# Sequence variants of a minibinder against phosphonoacetaldehyde hydrolase

The target is a bacterial phosphonoacetaldehyde hydrolase.

Target sequence: MTFELAVFDMAGTTVHDPDLVVQALGDALAQAGCNAAVPELRALMGYTKPAAIRSMLAAHDLPADDAQVALVHDDFVQRMLTCYRTHEAVRPMAGAEDTFAWLHERGIKVALNTAFSQDIAECLIERFDWRERGLIDAAISADRVPQGRPAPDMIRALMAECGVTDAARVFKVGDTEVDIREGRAAACGLVVAVTTGAYTRAELLTYRPDAVLDGLQELHALLDRSAPSRVA

Starting binder sequence: QRITIDEIEMMLFRAFMQFQLSIAQGGDSEEEFRRFKRRMKRLVRDHPSGENLEEALRIMRRYVRQMERLLERRRRR

Modelled complex:
């Protein structure tokens, strides 16, 4: 199997974040009178944040119209930007940058997608200098497509941007159930889950990814074993 | 390794919240309910003799009833 494009999720996969997304989402909802429990918030990780906010407001019998969702989402974005700019615990996931470089050595383009808005995604990319350092080729945020995860829209957009037409030559890496569904919906040739984020190995296995890794460095061995054999 | 009761509870809660998200977005909540049931079948199959199986089934039945009530309300819309 020969790959041309790798698509990675951000928080929990390529970015280490000590539960800051859950905290920021919880705080923004609380400011609007929605006292969501931590398990409720974690259950919606990986989905777009406006959709998660709408669901939480509605589940708590609060106004969930477009204007209210936008207000809560704007507050969430500001909270995320505040912490993602400077919080010292926010850093590249162990093995992420080495893996990006290793993929480039093999001629595989590296892209990021995220349930975050573009502002948050760009904040992280800029903080880590991932574009200037040549570590990523493309990135897309959920607010730049008609449908976020589990729909394939982001992956299809990245394929178009990177000039990749065959989804079988794309693999998806993420840390949640919705990442696995996204990869399947896009018909990716390989769908890989990591235990570094919101889900345990046992949970991830129930969603039938092609592989579960405990760290991105394990991707090297996986891809070497998956290399196509030469048939005469 | 064998899935724990805590992991089963988290999976059930996640599935229920995702089902509510589908309803709130006007999505295909019938398909999400079918997906939930398929996951439950896999959980029962892959939990071979856990001491917590009876508790897991009780929790599963509670969420199934809640999802059925929400589907019934959606059908009336």
């Amino acid at each position: 199997m020969t790959f041309e494009l790798a698509v990675f999720d951000m928080a929990g996969t390529t970015v280490h974040d000590p539960d800051l997304v859950v905290q920021a989402l919880g705080d923004a909802l609380a400011q609007a009178g929605c006292n969501a429990a931590v398990p409720e918030l974690r259950a919606l990780m990986g989905y777009t944040k406006p959709a998660a906010i709408r669901s939480m407001l509605a589940a708590h019998d609060l106004p969930a119209d477009d204007a209210q969702v936008a207000l809560v989402h704007d507050d969430f974005v500001q909270r995320m930007l505040t912490c993602y700019r400077t919080h010292e615990a926010v850093r590249p996931m162990a093995g992420a940058e080495d893996t990006f470089a290793w993929l480039h050595e093999r001629g595989i383009k590296v892209a990021l997608n995220t349930a975050f808005s573009q502002d948050i995604a760009e904040c992280l990319i800029e903080r880590f200098d991932w574009r200037e350092r040549g570590l990523i080729d493309a990135a897309i945020s959920a607010d730049r497509v008609p449908q976020g995860r589990p729909a394939p829209d982001m992956i299809r957009a990245l394929m178009a941007e990177c000039g990749v037409t065959d989804a079988a030559r794309v693999f998806k890496v993420g840390d949640t159930e919705v990442d696995i569904r996204e990869g399947r919906a896009a018909a990716c040739g390989l769908v890989v889950a990591v235990t570094t984020g919101a889900y345990t190995r046992a949970e991830l296995l129930t969603y039938r990814p092609d592989a579960v890794l405990d760290g991105l460095q394990e991707l090297h061995a996986l891809l070497d074993r998956s290399a196509p054999s030469r048939v005469a | 390794q064998r899935i724990t009761i805590d992991e089963i509870e988290m999976m059930l809660f996640r599935a229920f919240m995702q089902f509510q998200l589908s309803i709130a977005q006007g999505g295909d909540s019938e398909e999400e309910f079918r997906r939930f049931k398929r996951r439950m079948k896999r959980l029962v199959r892959d939990h071979p003799s856990g001491e917590n199986l009876e508790e897991a089934l009780r929790i599963m039945r509670r969420y199934v009833r809640q999802m059925e009530r929400l589907l019934e309300r959606r059908r009336r819309r």

All structures and binding outcomes described here are computed, and none is measured experimentally.

## Met17Val and Leu21Trp

Met17Val with Leu21Trp is predicted to impair binding, so the starting design remains the reference, the best design so far. The swaps put a shorter, branched side chain and a bulky ring on binder helix 1. Neither design docks reliably, so contacts cannot explain the difference.

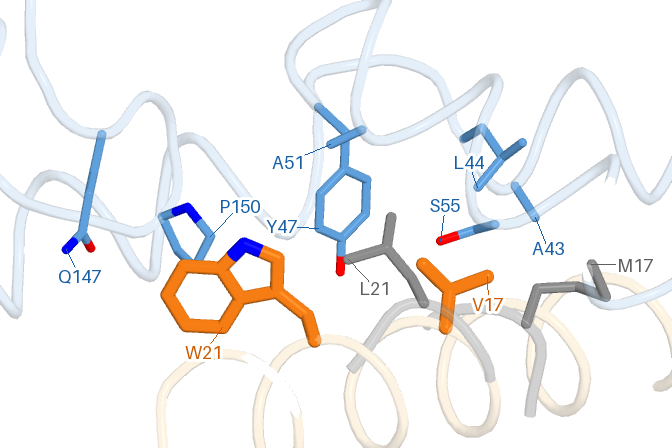
Met17Val and Leu21Trp, with old side chains in gray, new ones in orange and target residues, including Leu44, Tyr47 and Ser55, in blue. The close-ups each come from a single predicted structure, whose polar contacts are dashed; the discussion ignores those that don't recur across predictions.

## Arg14Lys and Gln25Asp

The mutant carrying Arg14Lys and Gln25Asp is inferior by the score. Helix 1 keeps a positive charge and gains a negative one, but the binder's placement remains too uncertain to interpret.

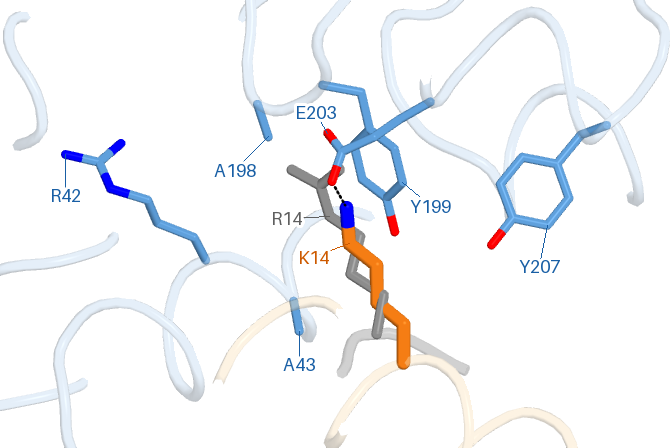
Arg14Lys near target Arg42, Tyr199 and Glu203.

## Met10Ser and Gln25Glu

With Met10Ser and Gln25Glu, predicted affinity increases, and this mutant becomes the reference. Helix 1 now docks in a defined position. Binder Ser10 hydrogen-bonds to target Glu203, while binder Glu25 rests against target Ala51 and forms a salt bridge with Arg54. Either polar pairing could help seat the helix.

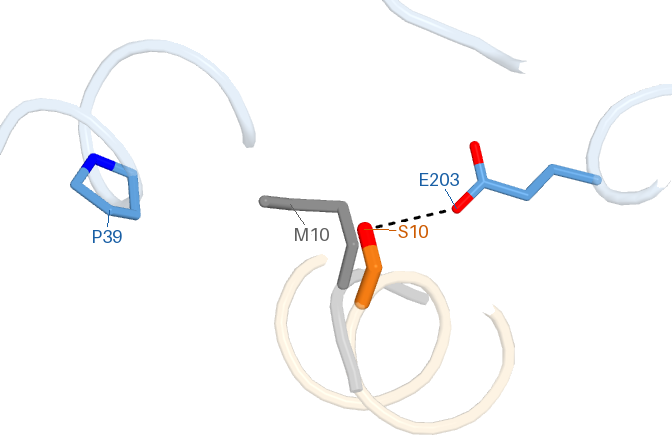
Met10Ser with target Pro39 and Glu203.

## Glu7Asp and Ala24Ile

Combining Glu7Asp and Ala24Ile in helix 1 is computed to be unfavorable. Binder Glu7 hydrogen-bonds to target Thr200 and lies against Glu203, whereas the shorter aspartate only grazes Thr200 and Ala202. Isoleucine keeps the alanine's contact with target Arg54 but loses Ser55, and a backbone hydrogen bond between binder Leu21 and that serine disappears. Reduced reach, added bulk or both may be responsible.

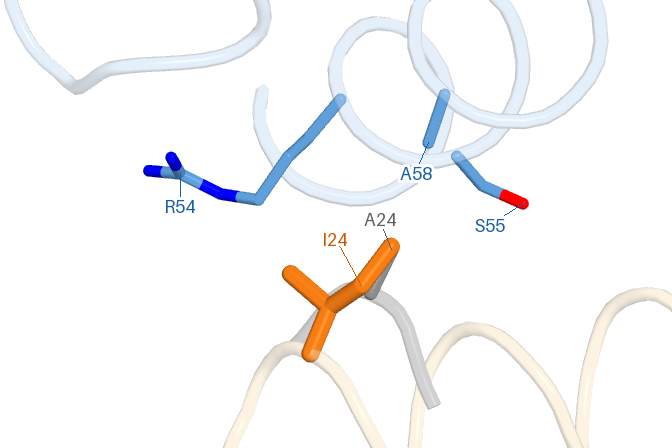
Ala24Ile beside target Arg54, Ser55 and Ala58.

## Ile3Leu

Ile3Leu is predicted to improve binding and is carried forward. In the loop before helix 1, isoleucine contacts only target Ala202, while leucine also reaches Glu203 and Thr206. Binder Gln1 gains contact with target Ala202 too. Branching farther from the backbone probably fits this target helix better.

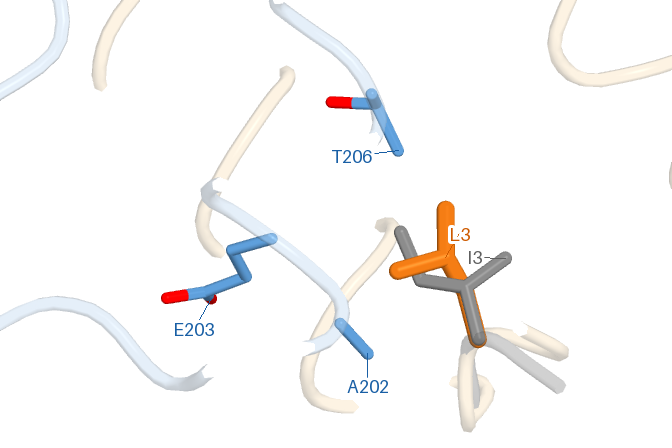
Ile3Leu against target Ala202, Glu203 and Thr206.

## Leu3His

Leu3His decreases predicted affinity. The more polar ring only brushes target Ala202 and Thr206, and binder Gln1 and Glu7 lose neighboring contacts, including the hydrogen bond to target Thr200. New hydrogen bonds from binder Arg14 to the target Arg42 backbone and from binder Gln18 to target Tyr199 apparently do not compensate.

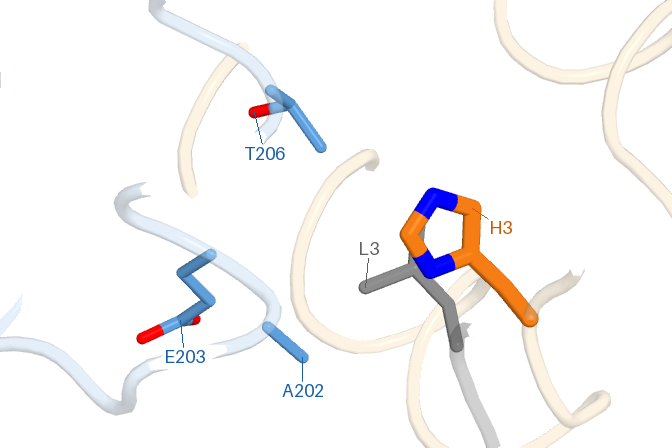
Leu3His against target Ala202, Glu203 and Thr206.

## Glu7Arg and Glu32Gln

Together, Glu7Arg and Glu32Gln are predicted to impair binding severely. In the reference, binder Glu7 hydrogen-bonds to target Thr200, and Glu32 on binder helix 2 forms a salt bridge with target Arg181. The mutant has no dependable docking position. Reversing one charge and removing the other plausibly disrupts these pairings.

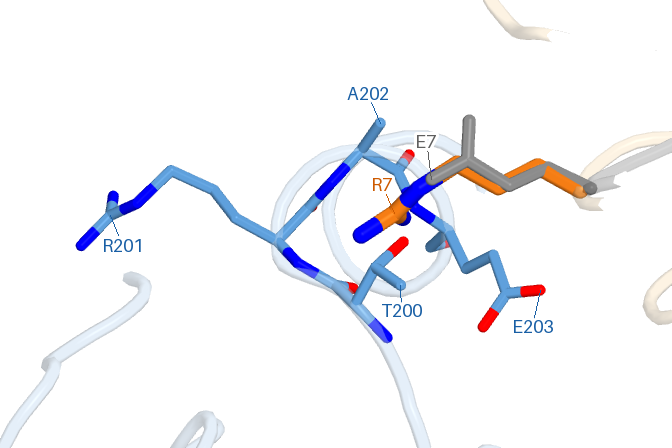
Glu7Arg overlaid on the reference pose, near target Thr200, Arg201 and Glu203.

## Leu3Gly and Glu7Tyr

Predicted affinity decreases sharply with Leu3Gly and Glu7Tyr. Glycine removes the side chain that covers target Ala202, Glu203 and Thr206, and tyrosine puts a large ring in place of the carboxylate at target Thr200. The complex cannot be modelled with confidence, perhaps because adjacent anchors are removed together.

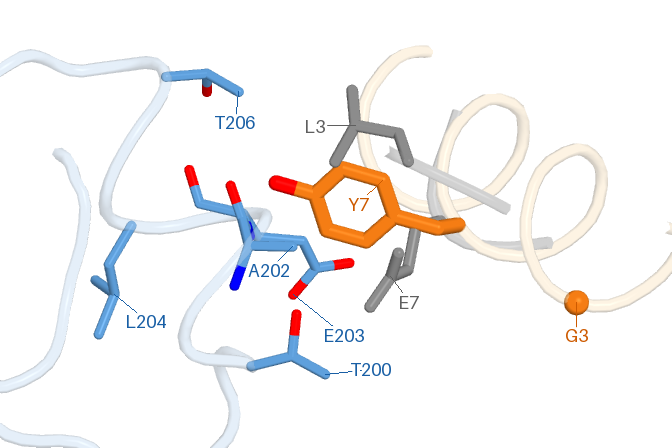
Leu3Gly and Glu7Tyr overlaid on the reference pose, near target Thr200, Ala202, Glu203 and Thr206.

## Met11Glu, Gln18Arg, Glu32Lys and Arg73Lys

The mutant combining Met11Glu, Gln18Arg, Glu32Lys and Arg73Lys is superior by the score and becomes the reference. Binder Glu11 gives up methionine's contact with target Thr206 and hydrogen-bonds to Tyr207, although it sits near the like-charged Glu203. Binder Arg18 stays against target Tyr47, replaces glutamine's hydrogen bond to Glu177 with a salt bridge, and also bonds to Tyr207. On binder helix 3, where Arg73 has no lasting contact, Lys73 and Arg77 now pair with target Asp61.

These gains seem to outweigh the loss of salt bridges from binder positions 32 and 25 to target Arg181 and Arg54, respectively. No single swap can be credited.

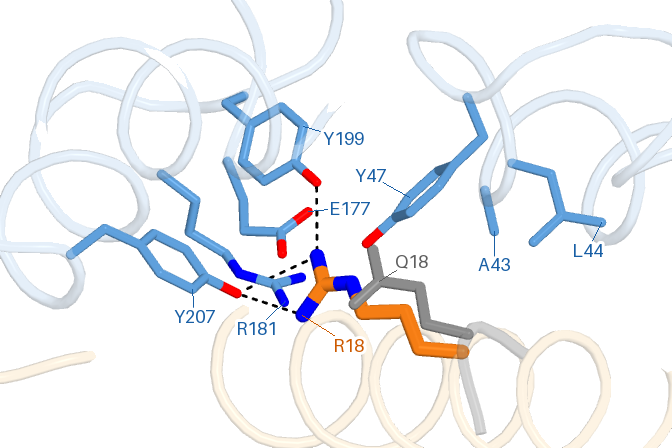
Gln18Arg among target Tyr47, Glu177, Arg181 and Tyr207.

## Gln20His

Gln20His leaves predicted affinity essentially unchanged, and the reference stays. On helix 1, histidine preserves the hydrogen bond to target Ser55 and trades packing against Ala59 for Arg54, Ser55 and Ala58. The binder shifts, bringing its Asp6 and Glu9 onto target Pro39 but separating its Leu3 from target Thr206 and breaking its Ser10 bond to target Glu203. Gains and losses appear to cancel.

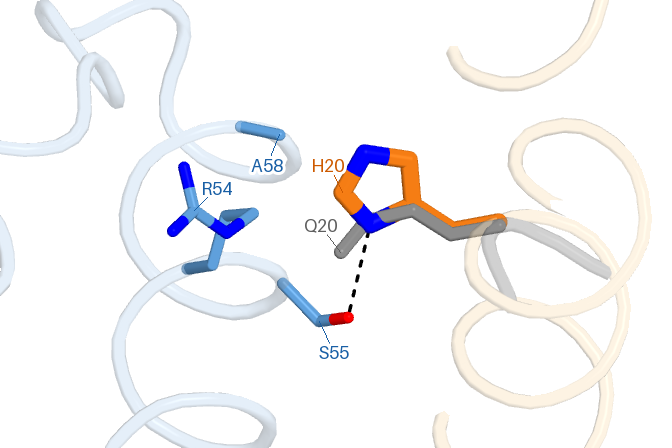
Gln20His near target Arg54, Ser55 and Ala58, with the old binder superimposed on the new pose.

## Gln1Ser, Arg14Ile, Met17Arg and His47Tyr

The set Gln1Ser, Arg14Ile, Met17Arg and His47Tyr is computed to be highly unfavorable. In the reference, binder Arg14 forms a salt bridge with target Glu203, and binder Met17 lies against target Glu40, Ala43 and Leu44. Binder loop residues Gln1 and His47 touch the target helix carrying Leu205 and Thr206. No reliable complex emerges, possibly because isoleucine cannot form the salt bridge and arginine brings charge to a partly nonpolar patch.

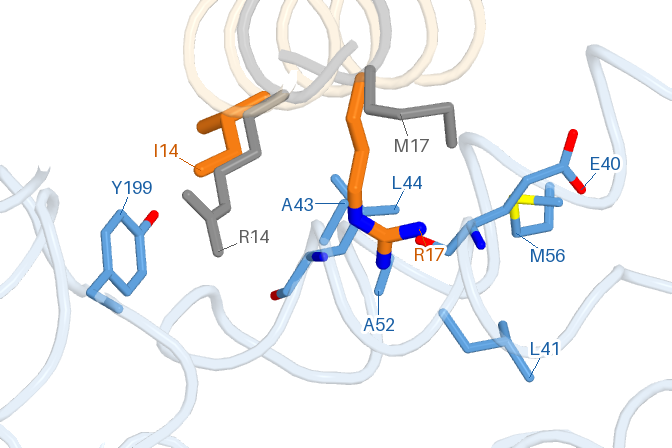
Met17Arg and Arg14Ile overlaid on the reference pose, near target Glu40, Ala43, Leu44 and Tyr199.

## Met17Tyr and Leu21Tyr

Met17Tyr with Leu21Tyr is far inferior by the score. Binder Leu21 normally nestles among target Leu44, Tyr47, Ala51 and Ser55. In the mutant the binder shifts, its Tyr17 takes over that patch, and its Tyr21 is left without a stable partner. The surface may lack room for both rings.

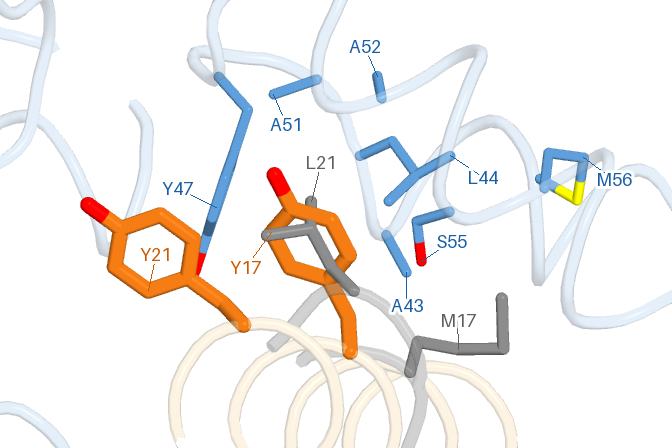
Met17Tyr and Leu21Tyr with target Leu44, Tyr47, Ala51 and Ser55.

## Glu7Gln, Glu11Pro, Leu21Phe and Ala24Leu

Introducing Glu7Gln, Glu11Pro, Leu21Phe and Ala24Leu greatly decreases predicted affinity. Docking becomes uncertain, so explanations are tentative. Proline cannot reproduce binder Glu11's hydrogen bond to target Tyr207 and may distort helix 1. Glutamine removes the charge beside target Thr200, and the larger residues at binder positions 21 and 24 may crowd target Ser55.

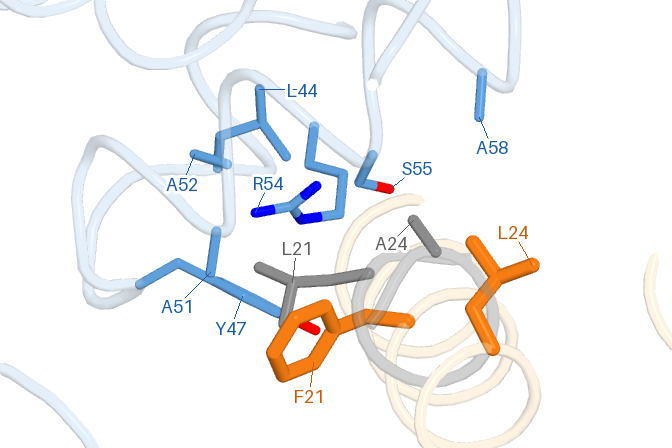
Leu21Phe and Ala24Leu near target Leu44, Tyr47, Arg54 and Ser55.

## Leu3Ala, Glu11Asp, Phe13Leu and Lys73Arg

Leu3Ala, Glu11Asp, Phe13Leu and Lys73Arg are jointly predicted to impair binding strongly. Charges are conserved, yet the mutant lacks a credible bound position. Smaller side chains may weaken the contacts of binder Leu3 around target Ala202, binder Glu11 with target Tyr207, and binder Phe13 with target Pro39, Glu40 and Ala43. The lysine that pairs with target Asp61 is also replaced.

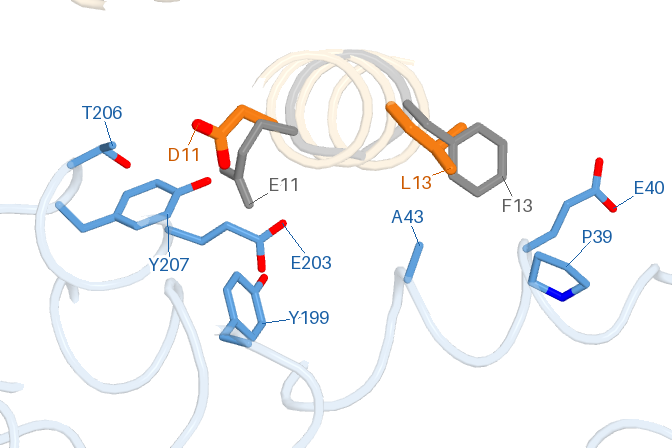
Glu11Asp and Phe13Leu overlaid on the reference pose, near target Pro39, Glu40, Ala43 and Tyr207.

## Gln20His and Gln66Ala

Pairing Gln20His with Gln66Ala is computed to be favorable, and both swaps enter the reference. Binder His20 again keeps the hydrogen bond to target Ser55 and meets Arg54, and the binder shifts its Asp6 and Glu9 onto target Pro39. Since Gln20His alone is neutral, the gain points to Gln66Ala, at least alongside histidine. On helix 3, Gln66 has no persistent target contact and alanine only skims target Ala59, so direct contacts explain little. A smaller side chain may let this helix approach more closely.

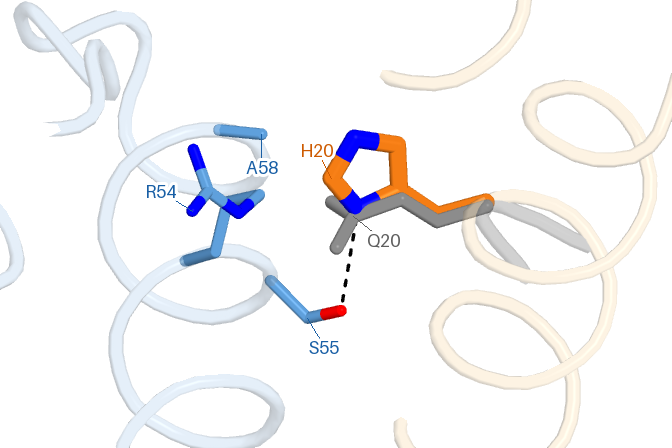
Gln20His beside target Arg54, Ser55 and Ala58, with the old binder superimposed on the new pose.

## Met17Val and Ala24Gln

Predicted affinity decreases with Met17Val and Ala24Gln, and neither is kept. Valine retains methionine's partners, target Leu44, Tyr47 and Ser55, and glutamine adds only a glancing contact with Arg54. The cost may lie elsewhere: although binder Leu70 gains contact with target Ala58, binder Phe16 loses it, and binder Arg69 loses its hydrogen bond to the target Ala59 backbone.

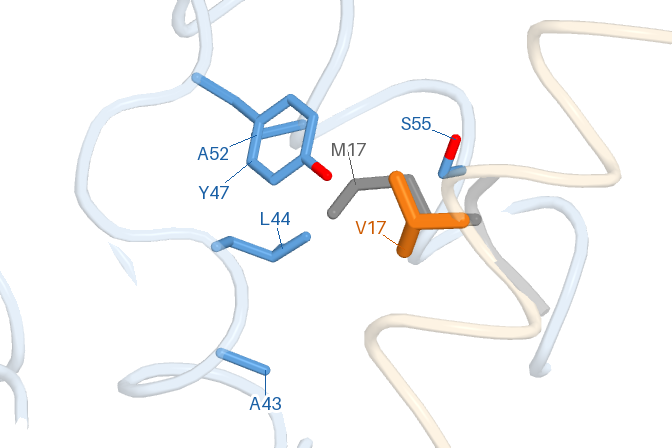
Met17Val among target Leu44, Tyr47 and Ser55.

## The final design and the target's preferences

The best design carries Ile3Leu, Met10Ser, Met11Glu, Gln18Arg, Gln20His, Gln25Glu, Glu32Lys, Gln66Ala and Arg73Lys. It is far superior to the start by the score, and its interface is predicted with confidence.

Final binder sequence: QRLTIDEIESELFRAFMRFHLSIAEGGDSEEKFRRFKRRMKRLVRDHPSGENLEEALRIMRRYVRAMERLLEKRRRR

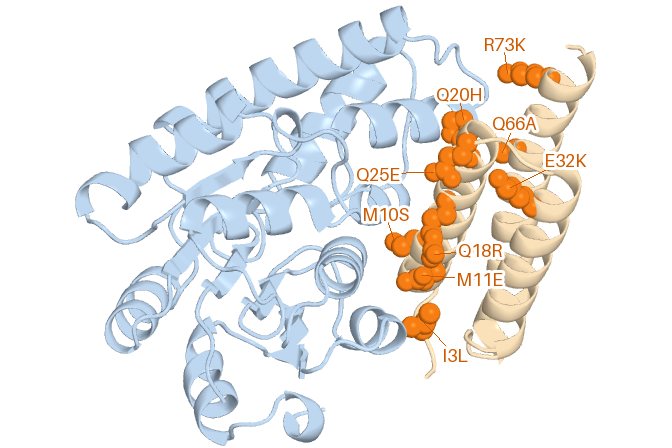
The final complex, with the target in pale blue, the binder in pale orange and side chains that differ from the start as orange spheres.

The predictions favor a nonpolar face on binder helix 1, where Phe13, Phe16, Met17 and Leu21 cover the target from Ala43 and Leu44 through Tyr47 to Ala59. Leucine is the preferred residue of those tried at binder position 3, beside target Ala202.

Around this core, they favor polar side chains of suitable reach. Binder Glu7, Glu11, Arg14 and His20 hydrogen-bond to target Thr200, Tyr207, Tyr199 and Ser55, respectively, and binder Ser10 to the target Pro39 backbone. On binder helix 3, Arg62 and Tyr63 engage target Glu40, the basic Arg69 and Lys73 pair with target Asp61, and a small residue suits position 66.

The predictions disfavor histidine at binder position 3. With less certainty, because these swaps occur only in combinations, they also argue against replacing Glu7 or Met17, shrinking Leu3, Glu11, Phe13 or Arg14, enlarging Leu21 or Ala24, and placing proline in helix 1.